# Shaping an antibody Fv against a DUF4911 protein

Our target was a bacterial protein containing a DUF4911 domain. The site was a largely helical surface, with hydrophobic side chains flanked by glutamates.

Here is the target sequence: MKEEQAKPVEIWVLCKVEKPLIFFLRYTLESHEGLAVPTTLPGGEGLVRIYTEEGRRKELEELLEALKKEIGLDILEWGSW

And here is the antibody Fv we started from: VH: QVQLVQSGAEVKKPGSSVKVSCKASGGTFSVLPLSWVRQAPGQGLEWMGWIIPLSGGTNYAQKFQGRVIITADESSNTAYMELNSLKSEDTAVYYCAKIIFKSIKVSGSSTLVISVIWGQGTMVTVSS VL: DIVLTQTPLSLPVSLGDQASISCRSSQSVDESDGYTFFHWYLQKPGQSPKLLIYKISNRASGVPDRFSGSGSGTDFTLKISRVEAEDLGVYFCSQDNFPEGTTFGAGTKLELK

Every structure and binding effect I'll describe was computed, and none was measured. Numbering runs sequentially along each chain rather than by an antibody scheme. I'll label binder residues VH or VL, so anything unlabelled belongs to the target.

## 1. VH position 32

We began with VH p.Leu32Ile, in CDR-H1, which had a neutral predicted influence on binding. Leucine lay against the target's Phe24, Glu70 and Ile71, while isoleucine, which branches nearer the backbone, reached only Ile71. That suggests the lost packing was worth little. The starting design stayed.

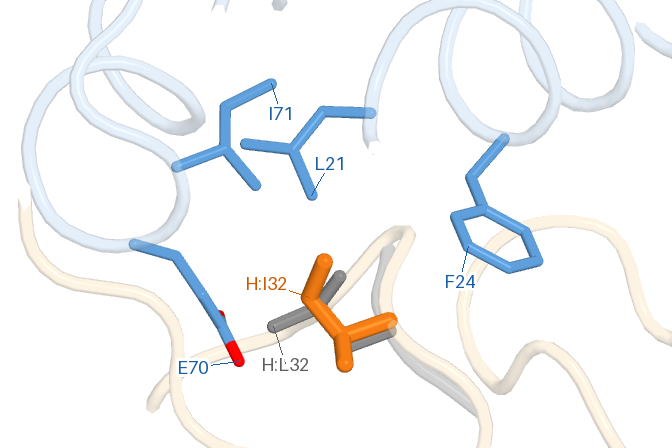
VH p.Leu32Ile, with the old side chain gray, the new one orange, and target Leu21, Phe24, Glu70 and Ile71 blue. In every panel, a dashed line is a polar contact in that particular model; a bond that most other predictions lack is treated as absent in the text.

## 2. VH position 54

Next to the starting design, the VH p.Leu54Asp variant was predicted to bind worse. This CDR-H2 leucine had covered Thr28, His32 and Leu63; with aspartate, the binder could not be placed reliably. Burying a charge against that partly hydrophobic patch was probably costly. Leucine remained.

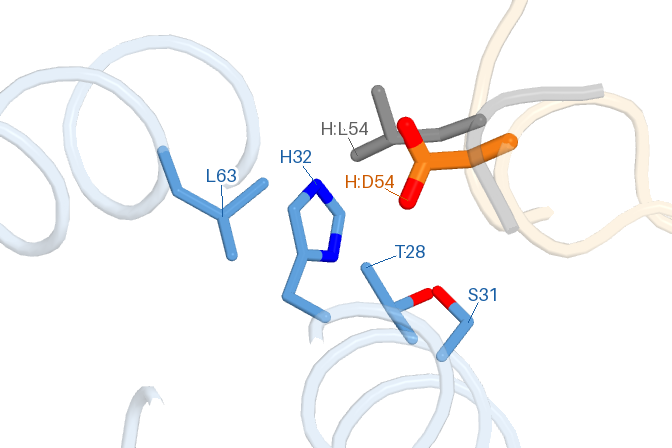
VH p.Leu54Asp beside target Thr28, Ser31, His32 and Leu63.

## 3. VH position 32

With VH p.Leu32Asn in place, the target was predicted to be engaged better than by the starting design. Of leucine's partners, asparagine kept only Glu70, and the binder shifted. VH Val31 now met Phe24, VH Ser55 met His32 and VH Phe101 met Phe23, while VH Ser30 and VH Val31 gave up hydrogen bonds to Glu70.

Perhaps a small polar residue allowed a fit that neither leucine nor isoleucine did. This became the best design so far.

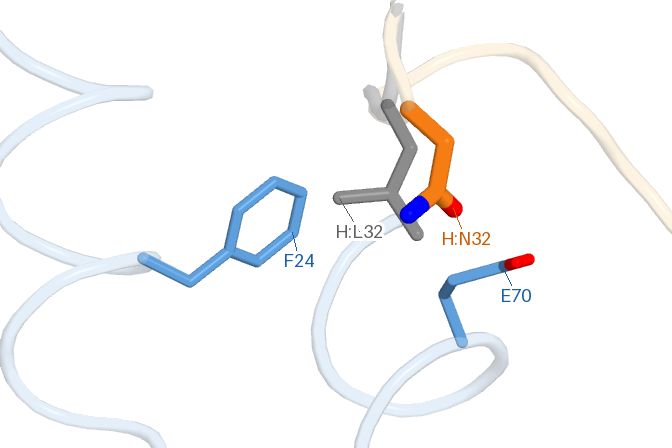
VH p.Leu32Asn near target Phe24 and Glu70, with the old binder laid onto the new pose.

## 4. VH positions 54 and 103, VL positions 35 and 36

The binder was then altered by VH p.Leu54Phe, VH p.Ser103Arg, VL p.Tyr35Trp and VL p.Thr36Asn together. Its predicted grip tightened greatly.

Let's take them in turn. At VH 54, leucine had by now been touching only Leu63, and phenylalanine spanned Thr28 and His32 as well. At VH 103, serine had rested against Glu18, Pro20 and Leu21. The long, positive arginine lay along Glu18 and Gly72 and formed salt bridges with Glu18 and Asp74, despite the like charge of nearby Lys16.

At VL 35, tyrosine had touched Phe23 and hydrogen-bonded to the Pro20 backbone. Tryptophan bonded to Pro20 backbone to backbone and spread its larger ring over the hydrophobic Leu21 and Phe24. VL 36 made no lasting contact before or after.

The binder also shifted again, and VH Val31 and VH Asn32 gained hydrogen bonds to Glu70. We can't credit any single change, and all four were carried forward.

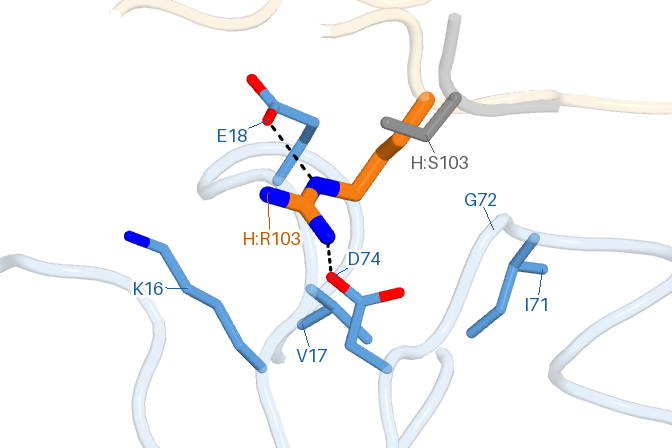
VH p.Ser103Arg among target Lys16, Glu18, Gly72 and Asp74, with the old binder laid onto the new pose.

## 5. VL position 31

VL p.Glu31Ala, in CDR-L1, was predicted neither to favor nor to disfavor binding. Glutamate had only grazed Pro20, and alanine had no consistent partner, so there was apparently little to lose. Design 4 remained the best design so far.

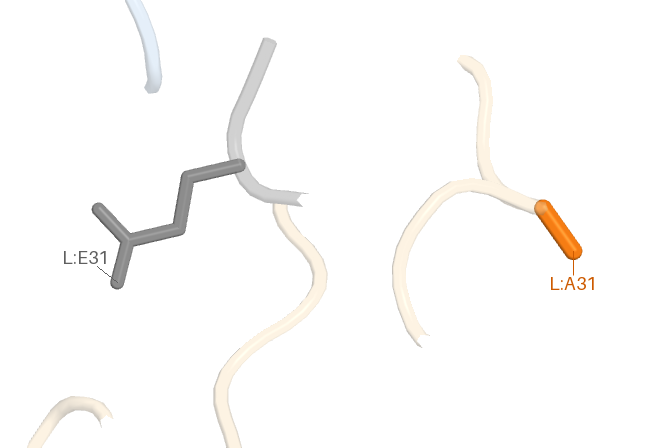
VL p.Glu31Ala, with the old binder laid onto the new pose and no target residue close enough to draw.

## 6. VL position 98

Compared with design 4, the VL p.Phe98Met variant was predicted to bind far worse. Both side chains reached Phe23, Phe24 and Tyr27 from CDR-L3, so the partners alone don't explain it. A rigid ring may suit that aromatic cluster better than a flexible chain. Notice, too, that VH Phe101 lost its backbone hydrogen bond to Gly72. The change was dropped.

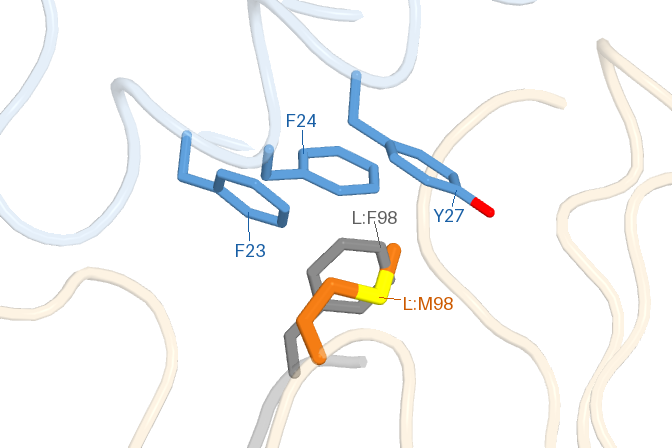
VL p.Phe98Met against target Phe23, Phe24 and Tyr27.

## 7. VH position 50

With VH p.Trp50Val in place, modelled engagement was far worse than for design 4. Tryptophan had merely brushed Tyr27, and valine made no stable contact, which hardly accounts for so large an effect. The big ring may have supported the surrounding loops. Again the bond from VH Phe101 to Gly72 disappeared, although other hydrogen bonds formed. Tryptophan was kept.

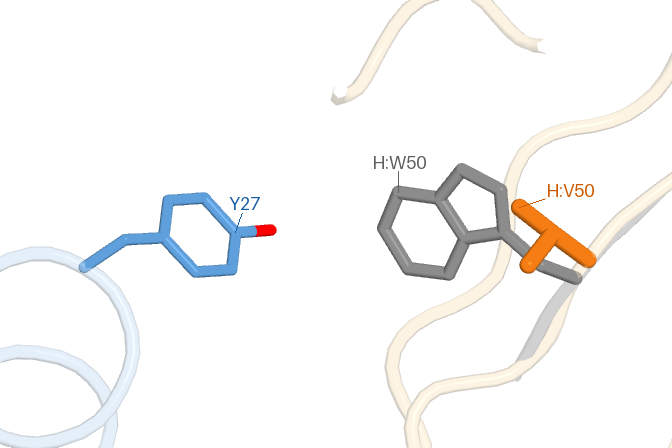
VH p.Trp50Val near target Tyr27.

## 8. VH positions 54 and 103, VL positions 37 and 98

This design combined VH p.Phe54Leu, VH p.Arg103Leu, VL p.Phe37Tyr and VL p.Phe98Asp. The predicted grip loosened greatly, and no dependable arrangement of the complex emerged.

Leucine at VH 103 could not make arginine's salt bridges, and aspartate put a charge where VL Phe98 had met the aromatic cluster. VH 54 also lost its ring, and the VL 37 ring beside Pro20 gained a hydroxyl. Any of these might have contributed, and none was kept.

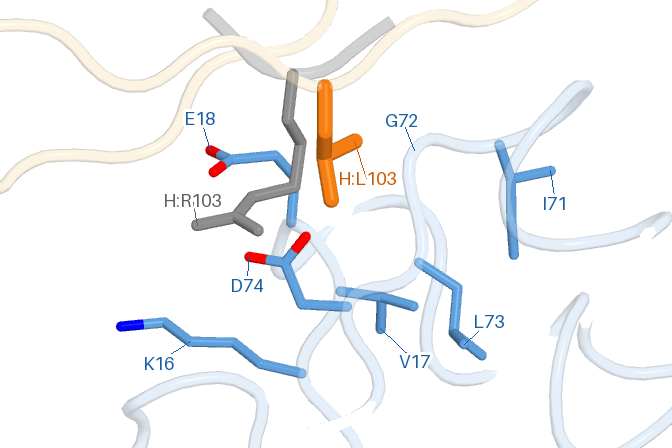
VH p.Arg103Leu near target Lys16, Glu18, Gly72 and Asp74, with the variant laid onto the earlier pose.

## 9. VH position 101

VH p.Phe101Tyr, in CDR-H3, was predicted to disfavor binding strongly. Phenylalanine had nestled against Leu21 and Ile71, its backbone hydrogen-bonded to those of Glu70 and Gly72. With tyrosine, the binder's position became uncertain. The only addition was a hydroxyl, so I'd infer that this hydrophobic spot lacked either room or a partner for it. Design 4 stood.

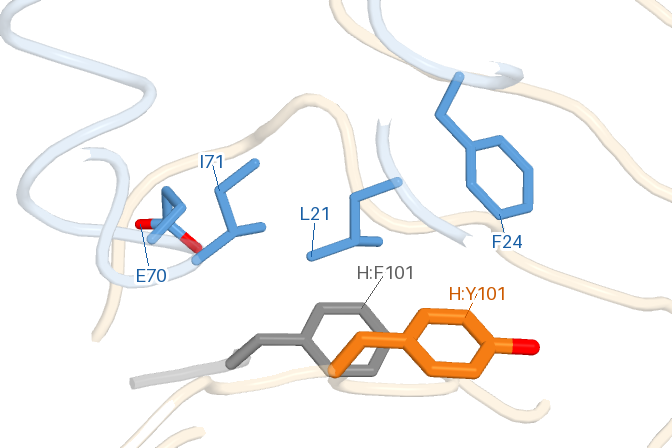
VH p.Phe101Tyr among target Leu21, Phe24, Glu70 and Ile71.

## 10. VH positions 32, 101 and 103, VL position 35

Next to design 4, the variant carrying VH p.Asn32Leu, VH p.Phe101Tyr, VH p.Arg103Thr and VL p.Trp35Tyr was predicted to bind far worse. It gave no trustworthy structure. Gone were the amide that bonded to Glu70, the charge that paired with Glu18 and Asp74, and the indole over Leu21 and Phe24. But tyrosine at VH 101 had been very damaging alone, so we learned little about the others. All were discarded.

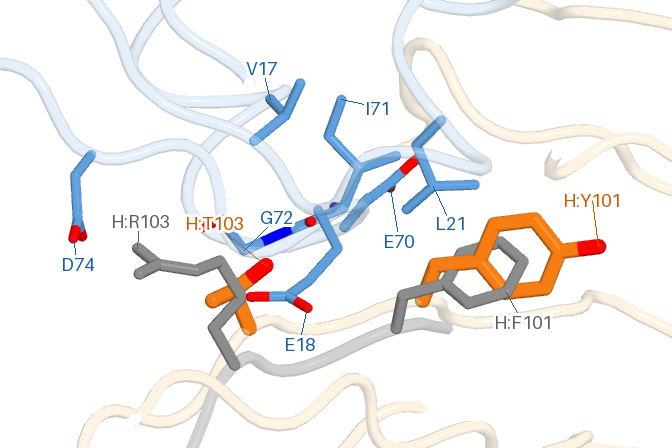
VH p.Phe101Tyr and VH p.Arg103Thr near target Glu18, Leu21, Ile71 and Asp74, with the variant laid onto the earlier pose.

## 11. VH position 54

With VH p.Phe54Trp in place, the target was predicted to be engaged about as well as by design 4. Tryptophan kept His32 and Leu63 but let go of Thr28. The patch seemed to accept a larger ring without rewarding it, and phenylalanine stayed.

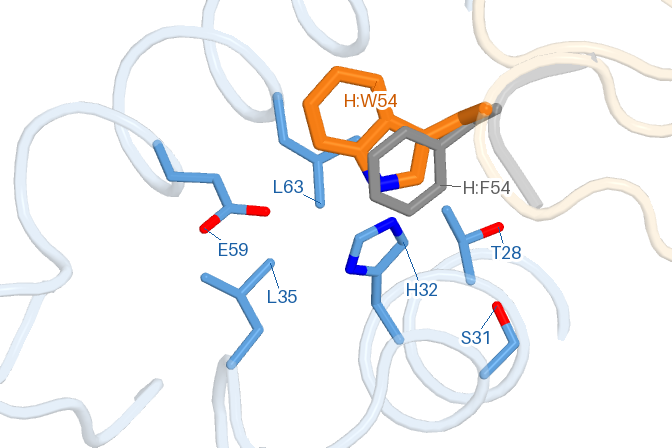
VH p.Phe54Trp beside target Thr28, His32 and Leu63.

## 12. VH position 101

Here the binder was altered by VH p.Phe101Arg, and its computed grip loosened sharply. The complex could no longer be modelled with confidence. Arginine presumably brought a charge to where the ring had met Leu21 and Ile71. As with tyrosine, a more polar side chain fared badly, and it was not retained.

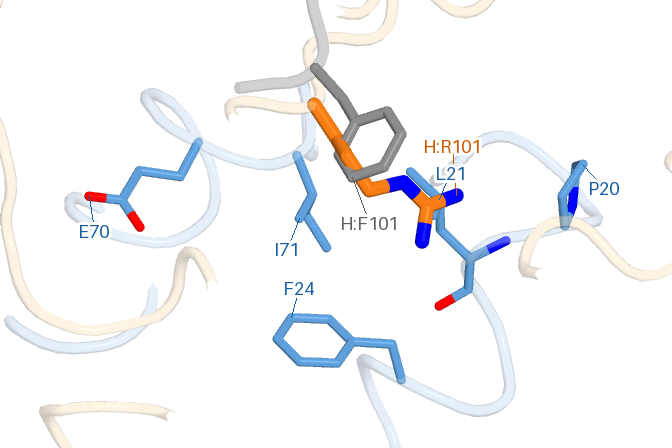
VH p.Phe101Arg near target Leu21, Phe24 and Ile71, with the variant laid onto the earlier pose.

## 13. VL position 37

VL p.Phe37Trp, in CDR-L1, was predicted to disfavor binding. Phenylalanine sat on Pro20, and tryptophan reached Leu21 as well. Elsewhere, amid some gains, VH Ile100 came away from Glu70 and VH Phe101 lost its backbone bond to Gly72. The extra bulk may have nudged CDR-H3 out of place. We stayed with design 4.

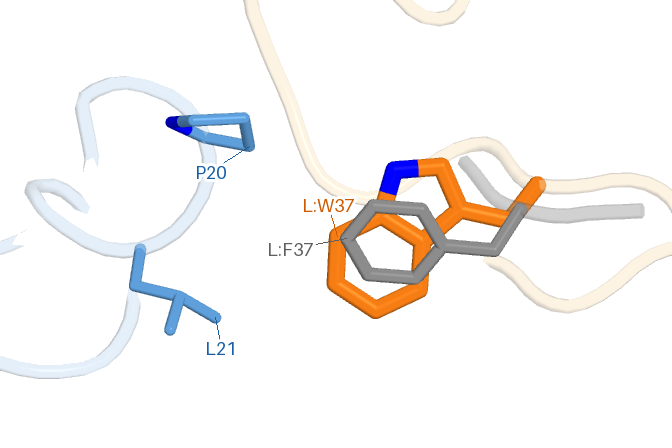
VL p.Phe37Trp beside target Pro20 and Leu21.

## 14. VH position 57

Set against design 4, the VH p.Gly57Glu variant was predicted to bind better. Glycine had offered no lasting contact from this part of CDR-H2. Glutamate lay against Tyr27 and hydrogen-bonded to it, while VH Ile52 lost its contact there and VH Arg103 settled against Lys16. A carboxylate is a good partner for a tyrosine hydroxyl, which plausibly explains the gain. This became the best design so far.

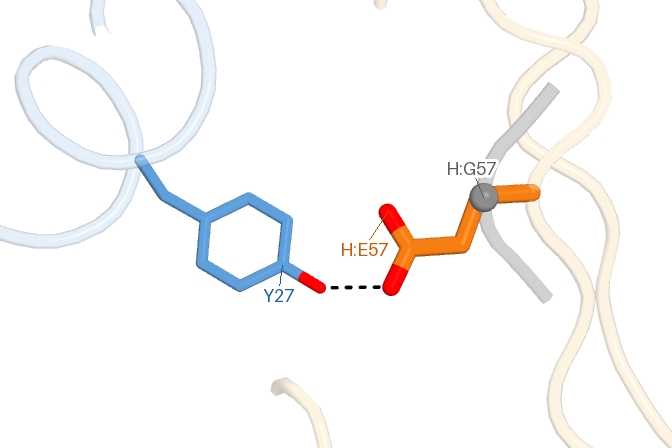
VH p.Gly57Glu beside target Tyr27.

## 15. VH position 112

With VH p.Leu112Tyr in place, predicted engagement was worse than for design 14. This CDR-H3 leucine had touched Glu18 and Leu21, whereas tyrosine kept only Glu18. The likely cost was the hydrophobic contact with Leu21, and the change was left behind.

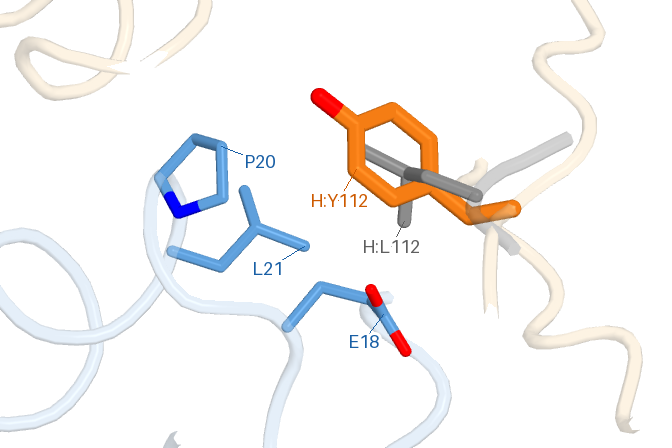
VH p.Leu112Tyr near target Glu18, Pro20 and Leu21.

## 16. VH position 110, VL positions 31, 34 and 98

The binder next received VH p.Ser110Gly, VL p.Glu31Asp, VL p.Gly34Asn and VL p.Phe98Glu. Its expected grip loosened greatly, and its placement was unresolved.

Glycine removed the serine side chain that hydrogen-bonded to Glu18, while VL 31 and VL 34 had only skimmed Pro20. I suspect the acid at VL 98, facing the aromatic cluster, but this design didn't isolate it. Design 14 stood.

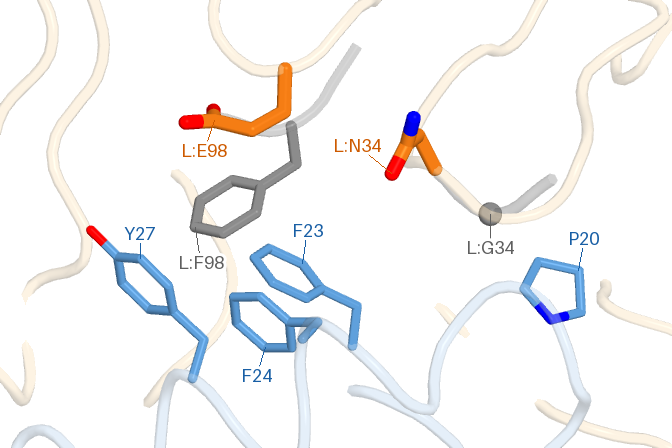
VL p.Phe98Glu and VL p.Gly34Asn near target Pro20, Phe23, Phe24 and Tyr27, with the variant laid onto the earlier pose.

## 17. VH position 98

VH p.Lys98Tyr, at the base of CDR-H3, had a neutral influence on predicted binding. Lysine had formed a salt bridge with Glu70; tyrosine hydrogen-bonded to that glutamate and leaned against it. The exchange was apparently about even, so a positive charge seemed dispensable here. Lysine was retained.

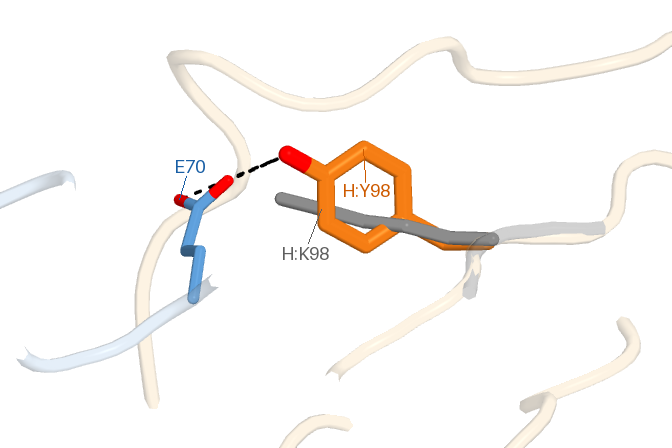
VH p.Lys98Tyr beside target Glu70.

## 18. VH positions 98, 100 and 101, VL position 98

Next to the best design so far, the variant with VH p.Lys98Gly, VH p.Ile100Arg, VH p.Phe101Ser and VL p.Phe98Trp was predicted to bind far worse. No convincing complex emerged. Glycine could not pair with Glu70, arginine replaced an isoleucine resting on that same residue, and serine was probably too small to span Leu21 and Ile71. In that company, we can't judge tryptophan at VL 98. None of these changes was kept.

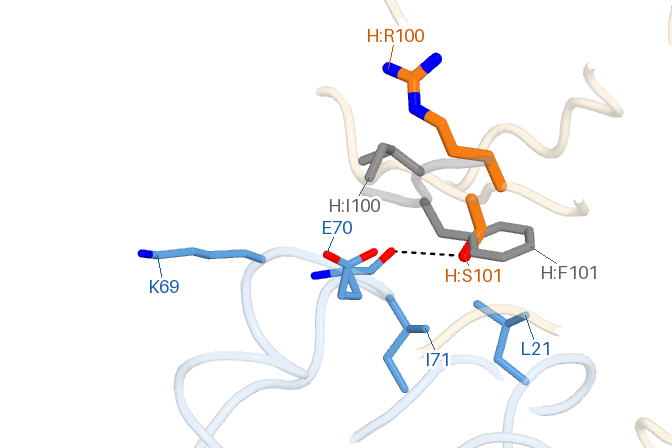
VH p.Phe101Ser and VH p.Ile100Arg near target Leu21, Lys69, Glu70 and Ile71.

## What this target wants from a binder

The best design overall was design 14, with a confidently modelled interface and far better predicted binding than the start. It carried p.Leu32Asn, p.Leu54Phe, p.Gly57Glu and p.Ser103Arg in VH, and p.Tyr35Trp and p.Thr36Asn in VL.

Here is its sequence: VH: QVQLVQSGAEVKKPGSSVKVSCKASGGTFSVNPLSWVRQAPGQGLEWMGWIIPFSGETNYAQKFQGRVIITADESSNTAYMELNSLKSEDTAVYYCAKIIFKRIKVSGSSTLVISVIWGQGTMVTVSS VL: DIVLTQTPLSLPVSLGDQASISCRSSQSVDESDGWNFFHWYLQKPGQSPKLLIYKISNRASGVPDRFSGSGSGTDFTLKISRVEAEDLGVYFCSQDNFPEGTTFGAGTKLELK

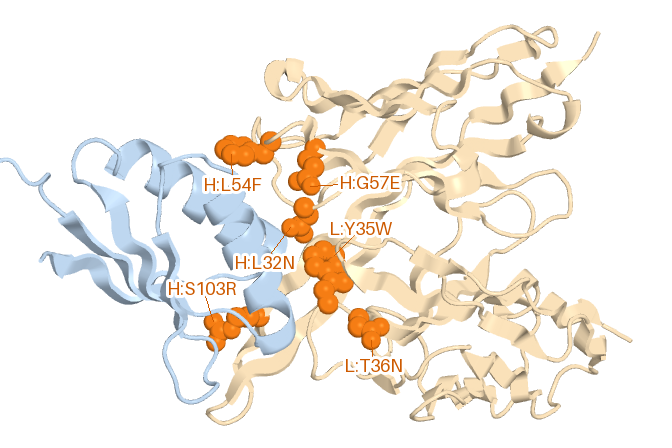
The whole final complex, with the target pale blue, the binder pale orange, and side chains that differ from the start as orange spheres.

So what should you take away? On the hydrophobic surface, the predictions favored phenylalanine at VH 101, against Leu21 and Ile71, and at VL 98, against Phe23, Phe24 and Tyr27. Around these they favored VL Phe37 on Pro20, VH Leu112 on Leu21, a hydrophobic side chain at VH 54, and VH Trp50, though it hardly met the target.

At the edges, they favored polar partners: VH Asn32 and either lysine or tyrosine at VH 98 for Glu70, and VH Glu57 for Tyr27. VH Arg103, bridging Glu18 and Asp74, and VL Trp35, covering Leu21 and Phe24, belonged to the largest gain, although neither was tested alone.

Finally, the predictions argued against polar groups at VH 101, an acid at VH 54, losing the ring at VL 98 or VH 50, and extra bulk at VL 37 or VH 112. And watch the backbone bond between VH Phe101 and Gly72: the variants seen to lose it were all predicted to bind worse, even as they gained contacts elsewhere.